# Mutating an antibody Fv against the MIB2 MIB/HERC2 domain

The starting design was an antibody Fv that sat across strands and loops of the MIB/HERC2 domain of chicken MIB2, an E3 ubiquitin-protein ligase. All structures and outcomes here were a model's in silico predictions, not measurements.

Target: MDLDPYASMQVGMRVVRGVDWKWGSQDSGEGNVGTVVEIGRTGSPTTPDKTVVVQWDQGNRTNYRTGFQGAYDLLLYDNA

Starting design: VH: EVQLVQSGAEVKKPGSSVKVSCKASGGSFDDYLVSWVRQAPGQGLEWMGVINPELGATNYAQKFQGRVTITADESTSTAYMELSSLRSEDTAVYYCARSPLFGGSFAFPYWGQGTLVTVSS VL: NFMLTQPHSVSESPGKTVTISCTRSSGSIRTDFVQWYQQRPGSAPTTVIYEDNKRASGVPDRFSGSIDSSSNSASLTISGLKTEDEADYYCQSFDSSTEHFVFGGGTKLTVL

Predicted structure:
Amino acid sequence: MDLDPYASMQVGMRVVRGVDWKWGSQDSGEGNVGTVVEIGRTGSPTTPDKTVVVQWDQGNRTNYRTGFQGAYDLLLYDNA
Amino acid sequence: EVQLVQSGAEVKKPGSSVKVSCKASGGSFDDYLVSWVRQAPGQGLEWMGVINPELGATNYAQKFQGRVTITADESTSTAYMELSSLRSEDTAVYYCARSPLFGGSFAFPYWGQGTLVTVSS
Amino acid sequence: NFMLTQPHSVSESPGKTVTISCTRSSGSIRTDFVQWYQQRPGSAPTTVIYEDNKRASGVPDRFSGSIDSSSNSASLTISGLKTEDEADYYCQSFDSSTEHFVFGGGTKLTVL
């Protein structure tokens, strides 16, 4: 049930674009790092379960999938 | 080629309700949020609310909370906005607009043609 | 929600440059993307700028968007003004804390 590595996603974790990324240069380019600033919640139209909001170091903030519809937009950056 | 086609103009009496439809064609219906935005004559754009069509999850501007209901029917690729307890100040053009569900800027790249709702005694 | 404040109207002569401001009332303008829409009379809005400074497809490069953190504002700049640029312009952002879409009040551009 919560054995998904993204199920333990927490505010403050550092991320880079992941395997299902299709959002162009919102992160200002591959390899750039962002911070999770919000965890998805039941009932949210824009940030539901299995999604997060990321603030990019070199960019703005928006929502990304951490398993929603089976897609993974982010990878954990292990230097956080 | 992505198109949003809205239902026709309506004339309503104060105290009644109106339900406007917005049918999407082209592209996947589940890949977009649908918002409703109105514009009173000579006035600016006013966001009313949003629906996530797959989840049925909604969020409404505080001004319309309790009077607006937004729904979606995936099988017909159609969103609906119902506004109740109409008053003359609800006379406006009502637009549907779609924004990408994820990884987007929350922009509205796609707009319906608008539906004029006139509320008169 | 934060508010986005635009001047009610601006005017300038053909060939000149105009800048339309969009000031955010609380929180940083850099937090959430800013979009700009053009609306001609009787028509739905169309996107001019998205993600702060990216032009929508088909939009001439004389349209540009920018962000100024010190004034907490976004700007739409139109150079080489043409009479067809006469329209209403709206900025728009999204308040992630409330999940509300926010429009500026709109600016009427007159090209004299």

Numbering is sequential along each chain. Binder residues carry VH or VL; unprefixed residues are the target's.

In CDR-H3, VH F102 lay against W23, P48, T51, N63, R65 and F68. CDR-H2 covered P45, CDR-L1 ran alongside N60 and R61, and VL E99 in CDR-L3 engaged the loop from R41 to T46.

## Round 1

VH F106G removed a ring from T46, VL T31I changed a residue backbone-bonded to R61, and VL D32R replaced an aspartate grazing N60 and R61. The combination ranked better and became the parent sequence.

VL I31 kept the backbone bond, VL R32 rested on R61 and bonded to its backbone, and VH G106 made no steady contact. No single mutation could be credited.

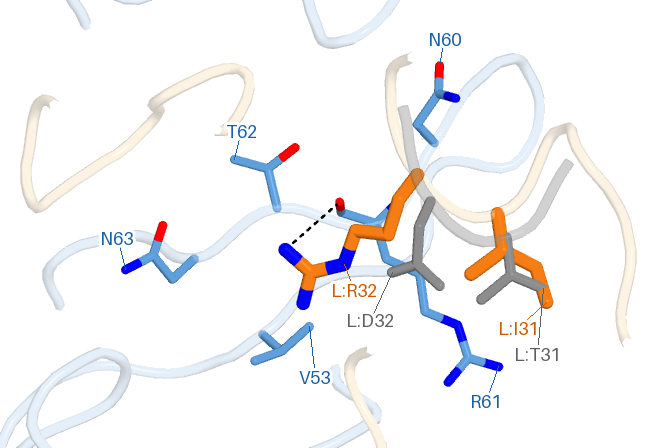
VL T31I and VL D32R near N60 and R61, with old side chains gray, new ones orange and target residues blue. In every panel, a dashed line is a polar contact in that particular model; only those that persist from model to model count as bonds in the text.

## Round 2

VH D31T altered a residue skimming F68 and Q69, VH G103L a glycine hydrogen-bonded to Q26 and N63, and VL R32E the arginine on R61. Predicted affinity hardly moved, so the parent sequence stayed.

VH T31 bonded to Q69, VH L103 reached W23 but lost N63, and VL E32 only brushed N60 and R61. Gains and losses may have cancelled.

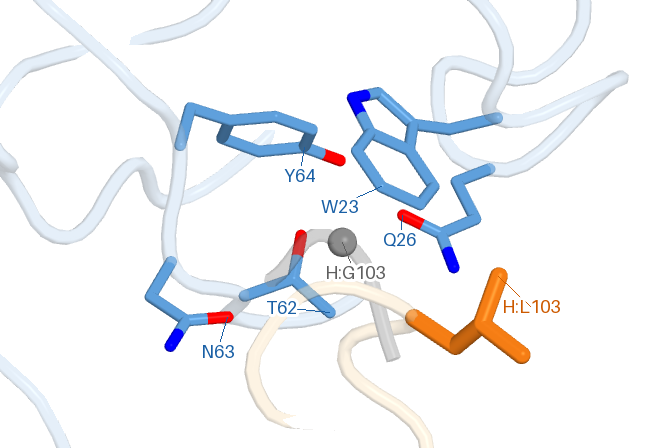
VH G103L among W23, Q26 and N63.

## Round 3

VH G103S changed the same glycine, alongside VH P109A, which had no steady contact, and VL F94L at T46. The ranking was about the same, and none was kept.

VH S103 held Q26 but released N63, and VL L94 lost T46. A new hydrogen bond from VH D31 to Q69 perhaps compensated.

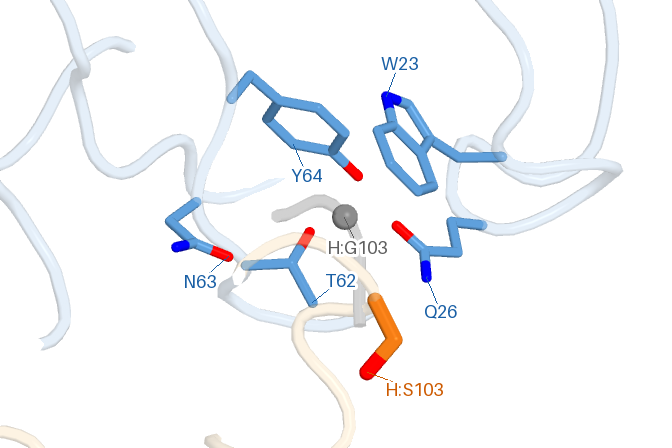
VH G103S beside Q26 and N63.

## Round 4

VH D31G removed a side chain near F68 and Q69, VH G106F restored the ring at a position without steady contact, and VL D52N neutralized a residue grazing N60. The modelled interface improved slightly, giving a new parent sequence.

VH F106 contacted T46 and N63, and VL N52 hydrogen-bonded to N60. Either could have helped, whereas VH G31 made no steady contact.

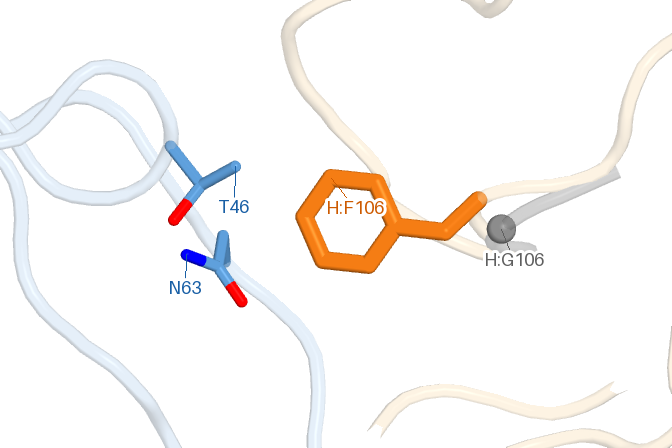
VH G106F with T46 and N63.

## Round 5

VH G103L, at the glycine bonded to Q26 and N63, came with VL I31K and VL R32F, both against R61. The predicted effect was neutral, and the parent sequence stood.

VL K31 kept the backbone bond but brought a positive charge near R61, while VL F32 and VH L103 lost bonds to N63. New N63 contacts from VH L101 and VH F102 may have offset this.

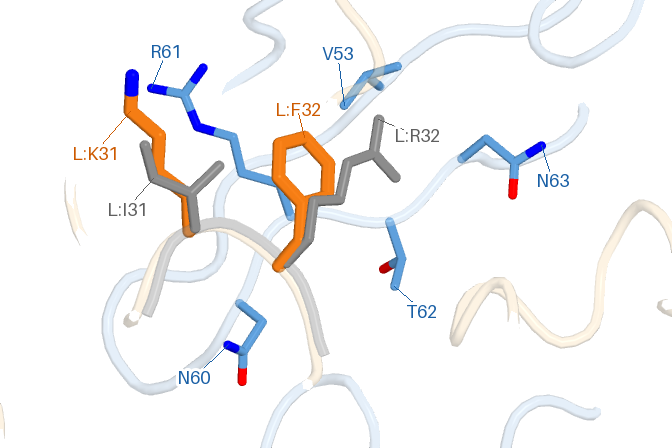
VL R32F and VL I31K around R61 and N63.

## Round 6

VH S105N changed a serine skimming Q26, while VL I31T and VL N52D reverted the residues on R61 and N60. This ranked level with the parent sequence and was dropped.

VH N105 remained peripheral, and VL D52 lost the N60 bond. VL T31 retained its pairing with R61, which, being backbone to backbone, probably tolerated different side chains.

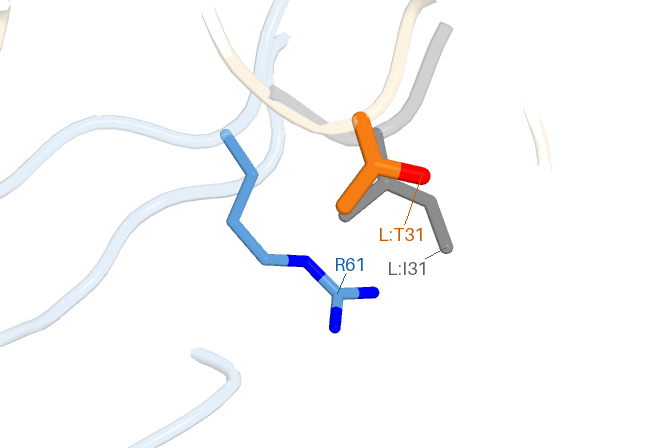
VL I31T next to R61.

## Round 7

VH N52V and VH A57V changed residues covering P45, and VH G103S the glycine at Q26 and N63. Predicted affinity held steady, and nothing was carried forward.

VH V52 touched P45 without hydrogen-bonding to it, VH V57 added G43, and VH S103 lost N63. Nonpolar contact may have made up for the missing bonds.

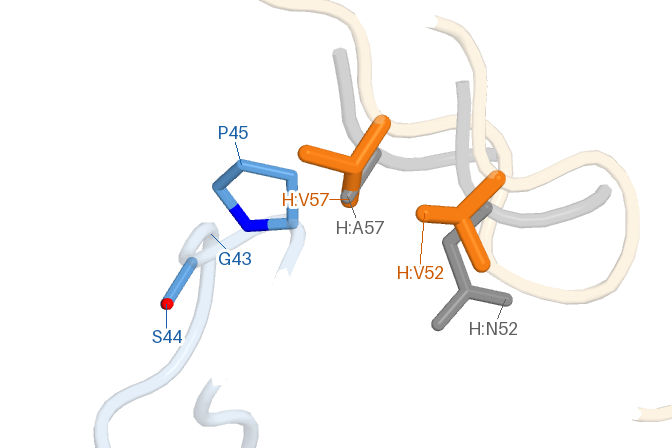
VH A57V and VH N52V over G43, S44 and P45.

## Round 8

VL F33L replaced a ring lying across Q26, N60 and T62. The variant was predicted to bind more weakly and was discarded.

Leucine reached only N60, and VL N52 lost its bond there. This patch apparently suited a broad aromatic face.

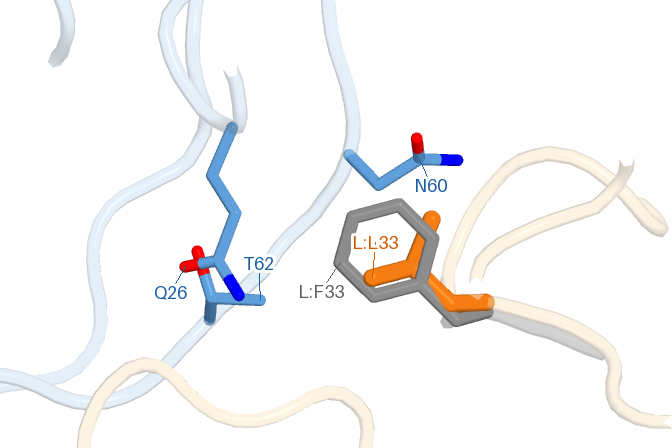
VL F33L against Q26, N60 and T62.

## Round 9

VH N52V at P45 was combined with VH G104H, at a glycine brushing Q26, T62 and N63, and VL F94G at T46. The modelled interface deteriorated sharply, leaving the parent sequence in place.

VH H104 touched T46 and bonded to T62 and N63, but VH F106 and VL R32 lost N63, and VL G94 lost T46. Crowding by histidine or loss of the ring could have been responsible.

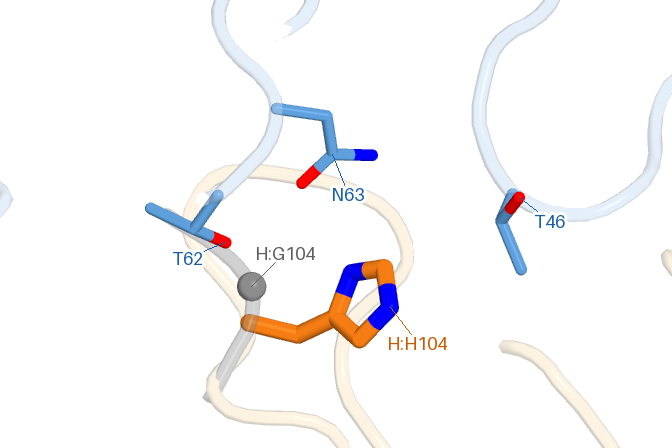
VH G104H near T46, T62 and N63.

## Round 10

VL S96T added a methyl group to a serine just within reach of E38. The ranking barely changed, and serine stayed.

Threonine likewise only grazed E38, so the methyl probably found little to cover.

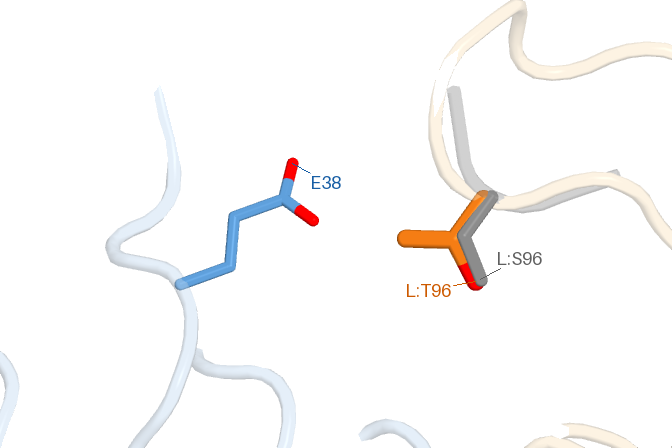
VL S96T beside E38.

## Round 11

VL R32D reversed the charge of a residue lying on R61 and bonded to N63. Predicted affinity rose, and this became the parent sequence.

VL D32 formed a salt bridge with R61, making charge complementarity the likely reason. Geometry seemed to matter too, since neither the starting aspartate nor round 2's glutamate had made that bridge. Round 1 may therefore have improved despite its arginine.

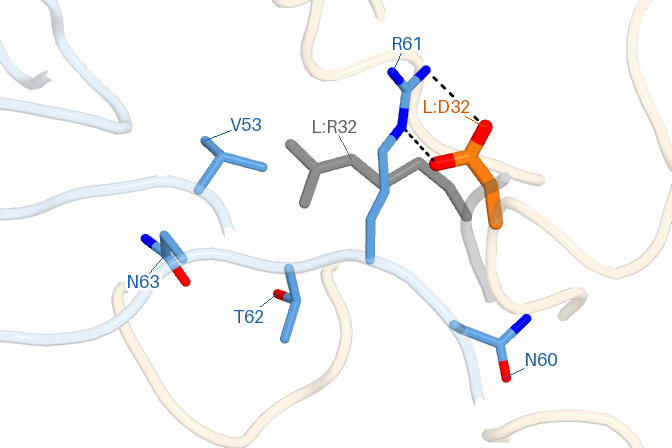
VL R32D with R61 and N63.

## Round 12

VH T58I changed a residue skimming G43 and P45, and VL S96W a serine now touching V53 and R61. VL E99S removed the glutamate that salt-bridged R41 and bonded to S44 and T46. The net predicted effect was negligible, and none was adopted.

VL W96 spread over T46, V53 and R61 through N63, plausibly compensating for the bonds VL S99 lacked. VH I58 stayed marginal.

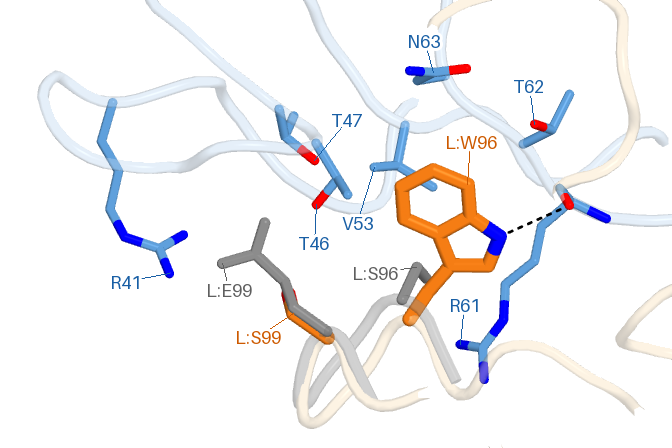
VL S96W and VL E99S amid R41, T46, V53 and R61.

## Round 13

VH T58E, near G43 and P45, accompanied the same VL S96W and VL E99S at the R61 strand and R41 loop. The design ranked alongside the parent sequence, which was retained.

VL W96 again covered the strand, though without T46. VH E58 hardly touched the target, suggesting that its chemistry mattered little.

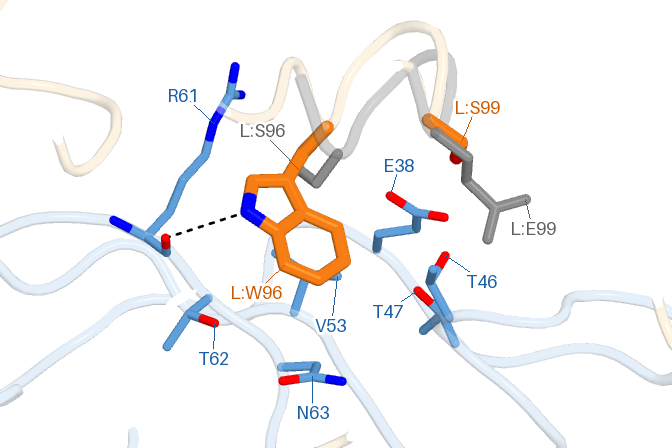
VL S96W and VL E99S near T46, V53 and R61.

## Round 14

VH F102S removed the ring among W23, T51, N63, Y64, R65 and F68, while VL D32A and VL E99Y replaced the acids paired with R61 and R41. Predicted affinity fell steeply, and the set was rejected.

VH S102 retained only Y64 and R65, VL A32 left R61, and VL Y99 turned to E38. Lost aromatic packing and lost salt bridges probably both contributed.

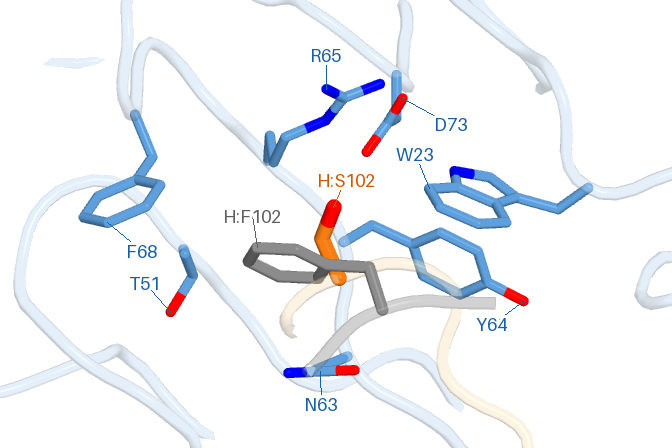
VH F102S among W23, Y64, R65 and F68.

## Round 15

VH F106S replaced the ring on T46 and N63. The predicted effect was negative, so phenylalanine stayed.

Serine made no steady contact, suggesting that the ring supplied useful packing. The other mutations in round 1 may have masked a similar cost for glycine.

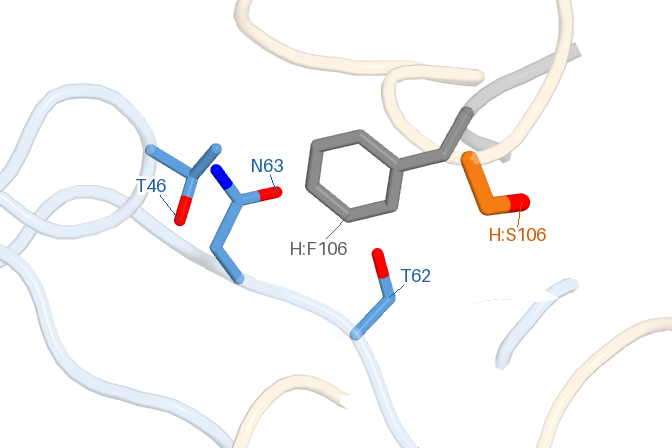
VH F106S by T46, T62 and N63.

## Round 16

VH N52Y changed the asparagine bonded to P45, VH G103L a glycine now only brushing W23 and Q26, and VL S96H the serine bonded to R61. The variant ranked worse and was set aside.

VH Y52 reached F68, VH L103 bonded to Q26, and VL H96 added T62. Losing the hydrogen bonds to P45 and R61 may have outweighed this, although each loss was tolerated in other combinations.

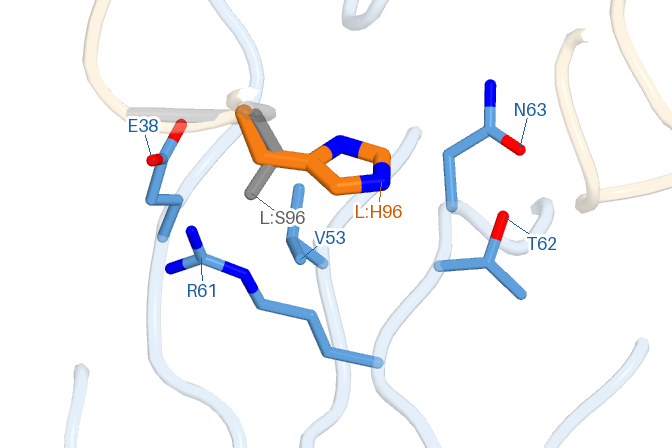
VL S96H facing V53, R61 and T62.

## Round 17

VH T58I and VL I29S changed residues at the fringes of P45 and N60, respectively, and VL E99D shortened the acid paired with R41. The result was predicted to bind much more weakly and was not kept.

VL D99 held R41, S44 and T46 but lost P45 and the T46 backbone, while VL S29 gained a bond to R61. These contacts did not explain so large a drop; VL I29 may have supported its loop's shape.

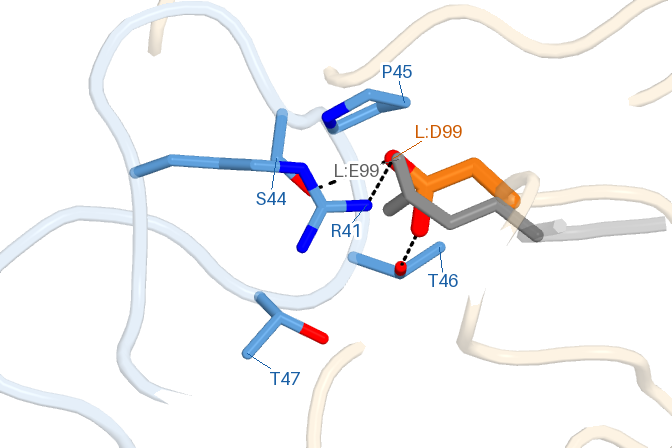
VL E99D along R41, S44, P45 and T46.

## Round 18

VL I31L and VL S96L changed residues bonded to R61, and VL F33Y added a hydroxyl to the ring on N60. The modelled interface was no better or worse, so the parent sequence remained.

VL L31 kept the backbone bond, VL Y33 touched Q26 and N60, and VL L96 exchanged its hydrogen bond for contact with T62. Preserving the backbone pairing and aromatic ring probably limited the effect.

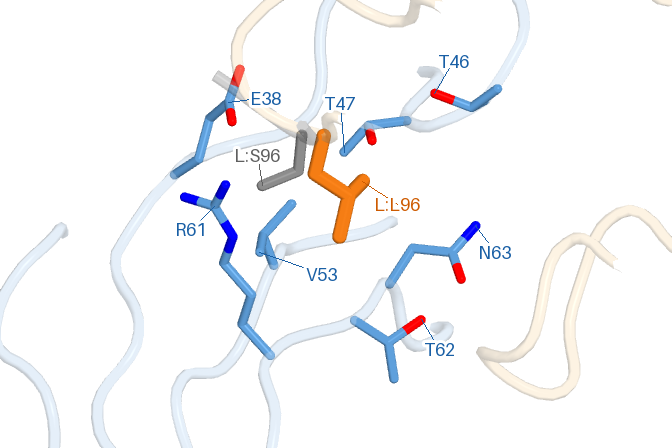
VL S96L near V53, R61 and T62.

## What the predictions favor

The best design came from round 11: VH: EVQLVQSGAEVKKPGSSVKVSCKASGGSFDGYLVSWVRQAPGQGLEWMGVINPELGATNYAQKFQGRVTITADESTSTAYMELSSLRSEDTAVYYCARSPLFGGSFAFPYWGQGTLVTVSS VL: NFMLTQPHSVSESPGKTVTISCTRSSGSIRIDFVQWYQQRPGSAPTTVIYENNKRASGVPDRFSGSIDSSSNSASLTISGLKTEDEADYYCQSFDSSTEHFVFGGGTKLTVL

It ranked far better than the start and had a confidently predicted interface, yet differed only by VH D31G, VL T31I and VL D52N, none of which was tested alone.

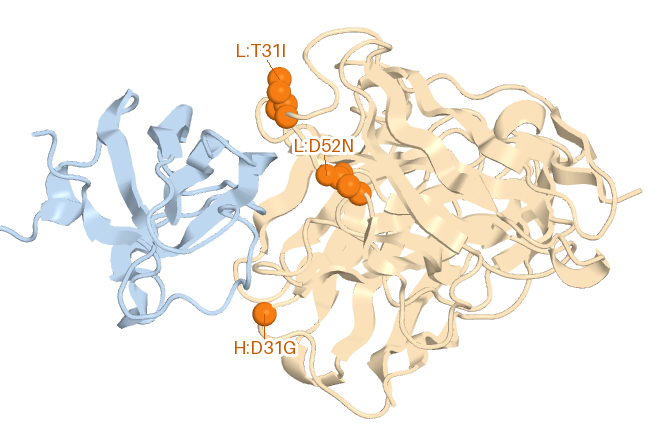
The final complex, with the target pale blue, the binder pale orange and side chains differing from the start as orange spheres.

The predictions favor aromatic rings at VL 33, against N60, and VH 106, against T46 and N63, each supported by a single mutation. VH F102, between W23 and F68, also appears central, though it was only changed in combination.

They also favor acids facing the target's arginines: aspartate at VL 32 for R61 and, less certainly, glutamate at VL 99 for R41. Serine at VL 99 was tolerated alongside tryptophan at VL 96. VL 31 pairs with R61 through its backbone and accepts varied side chains.

The clearest things to avoid are shrinking those rings and placing arginine at VL 32. Designs with bulk at VH 104 and glycine at VL 94, or with serine at VL 29 and aspartate at VL 99, also fared poorly, although the individual causes remain unresolved.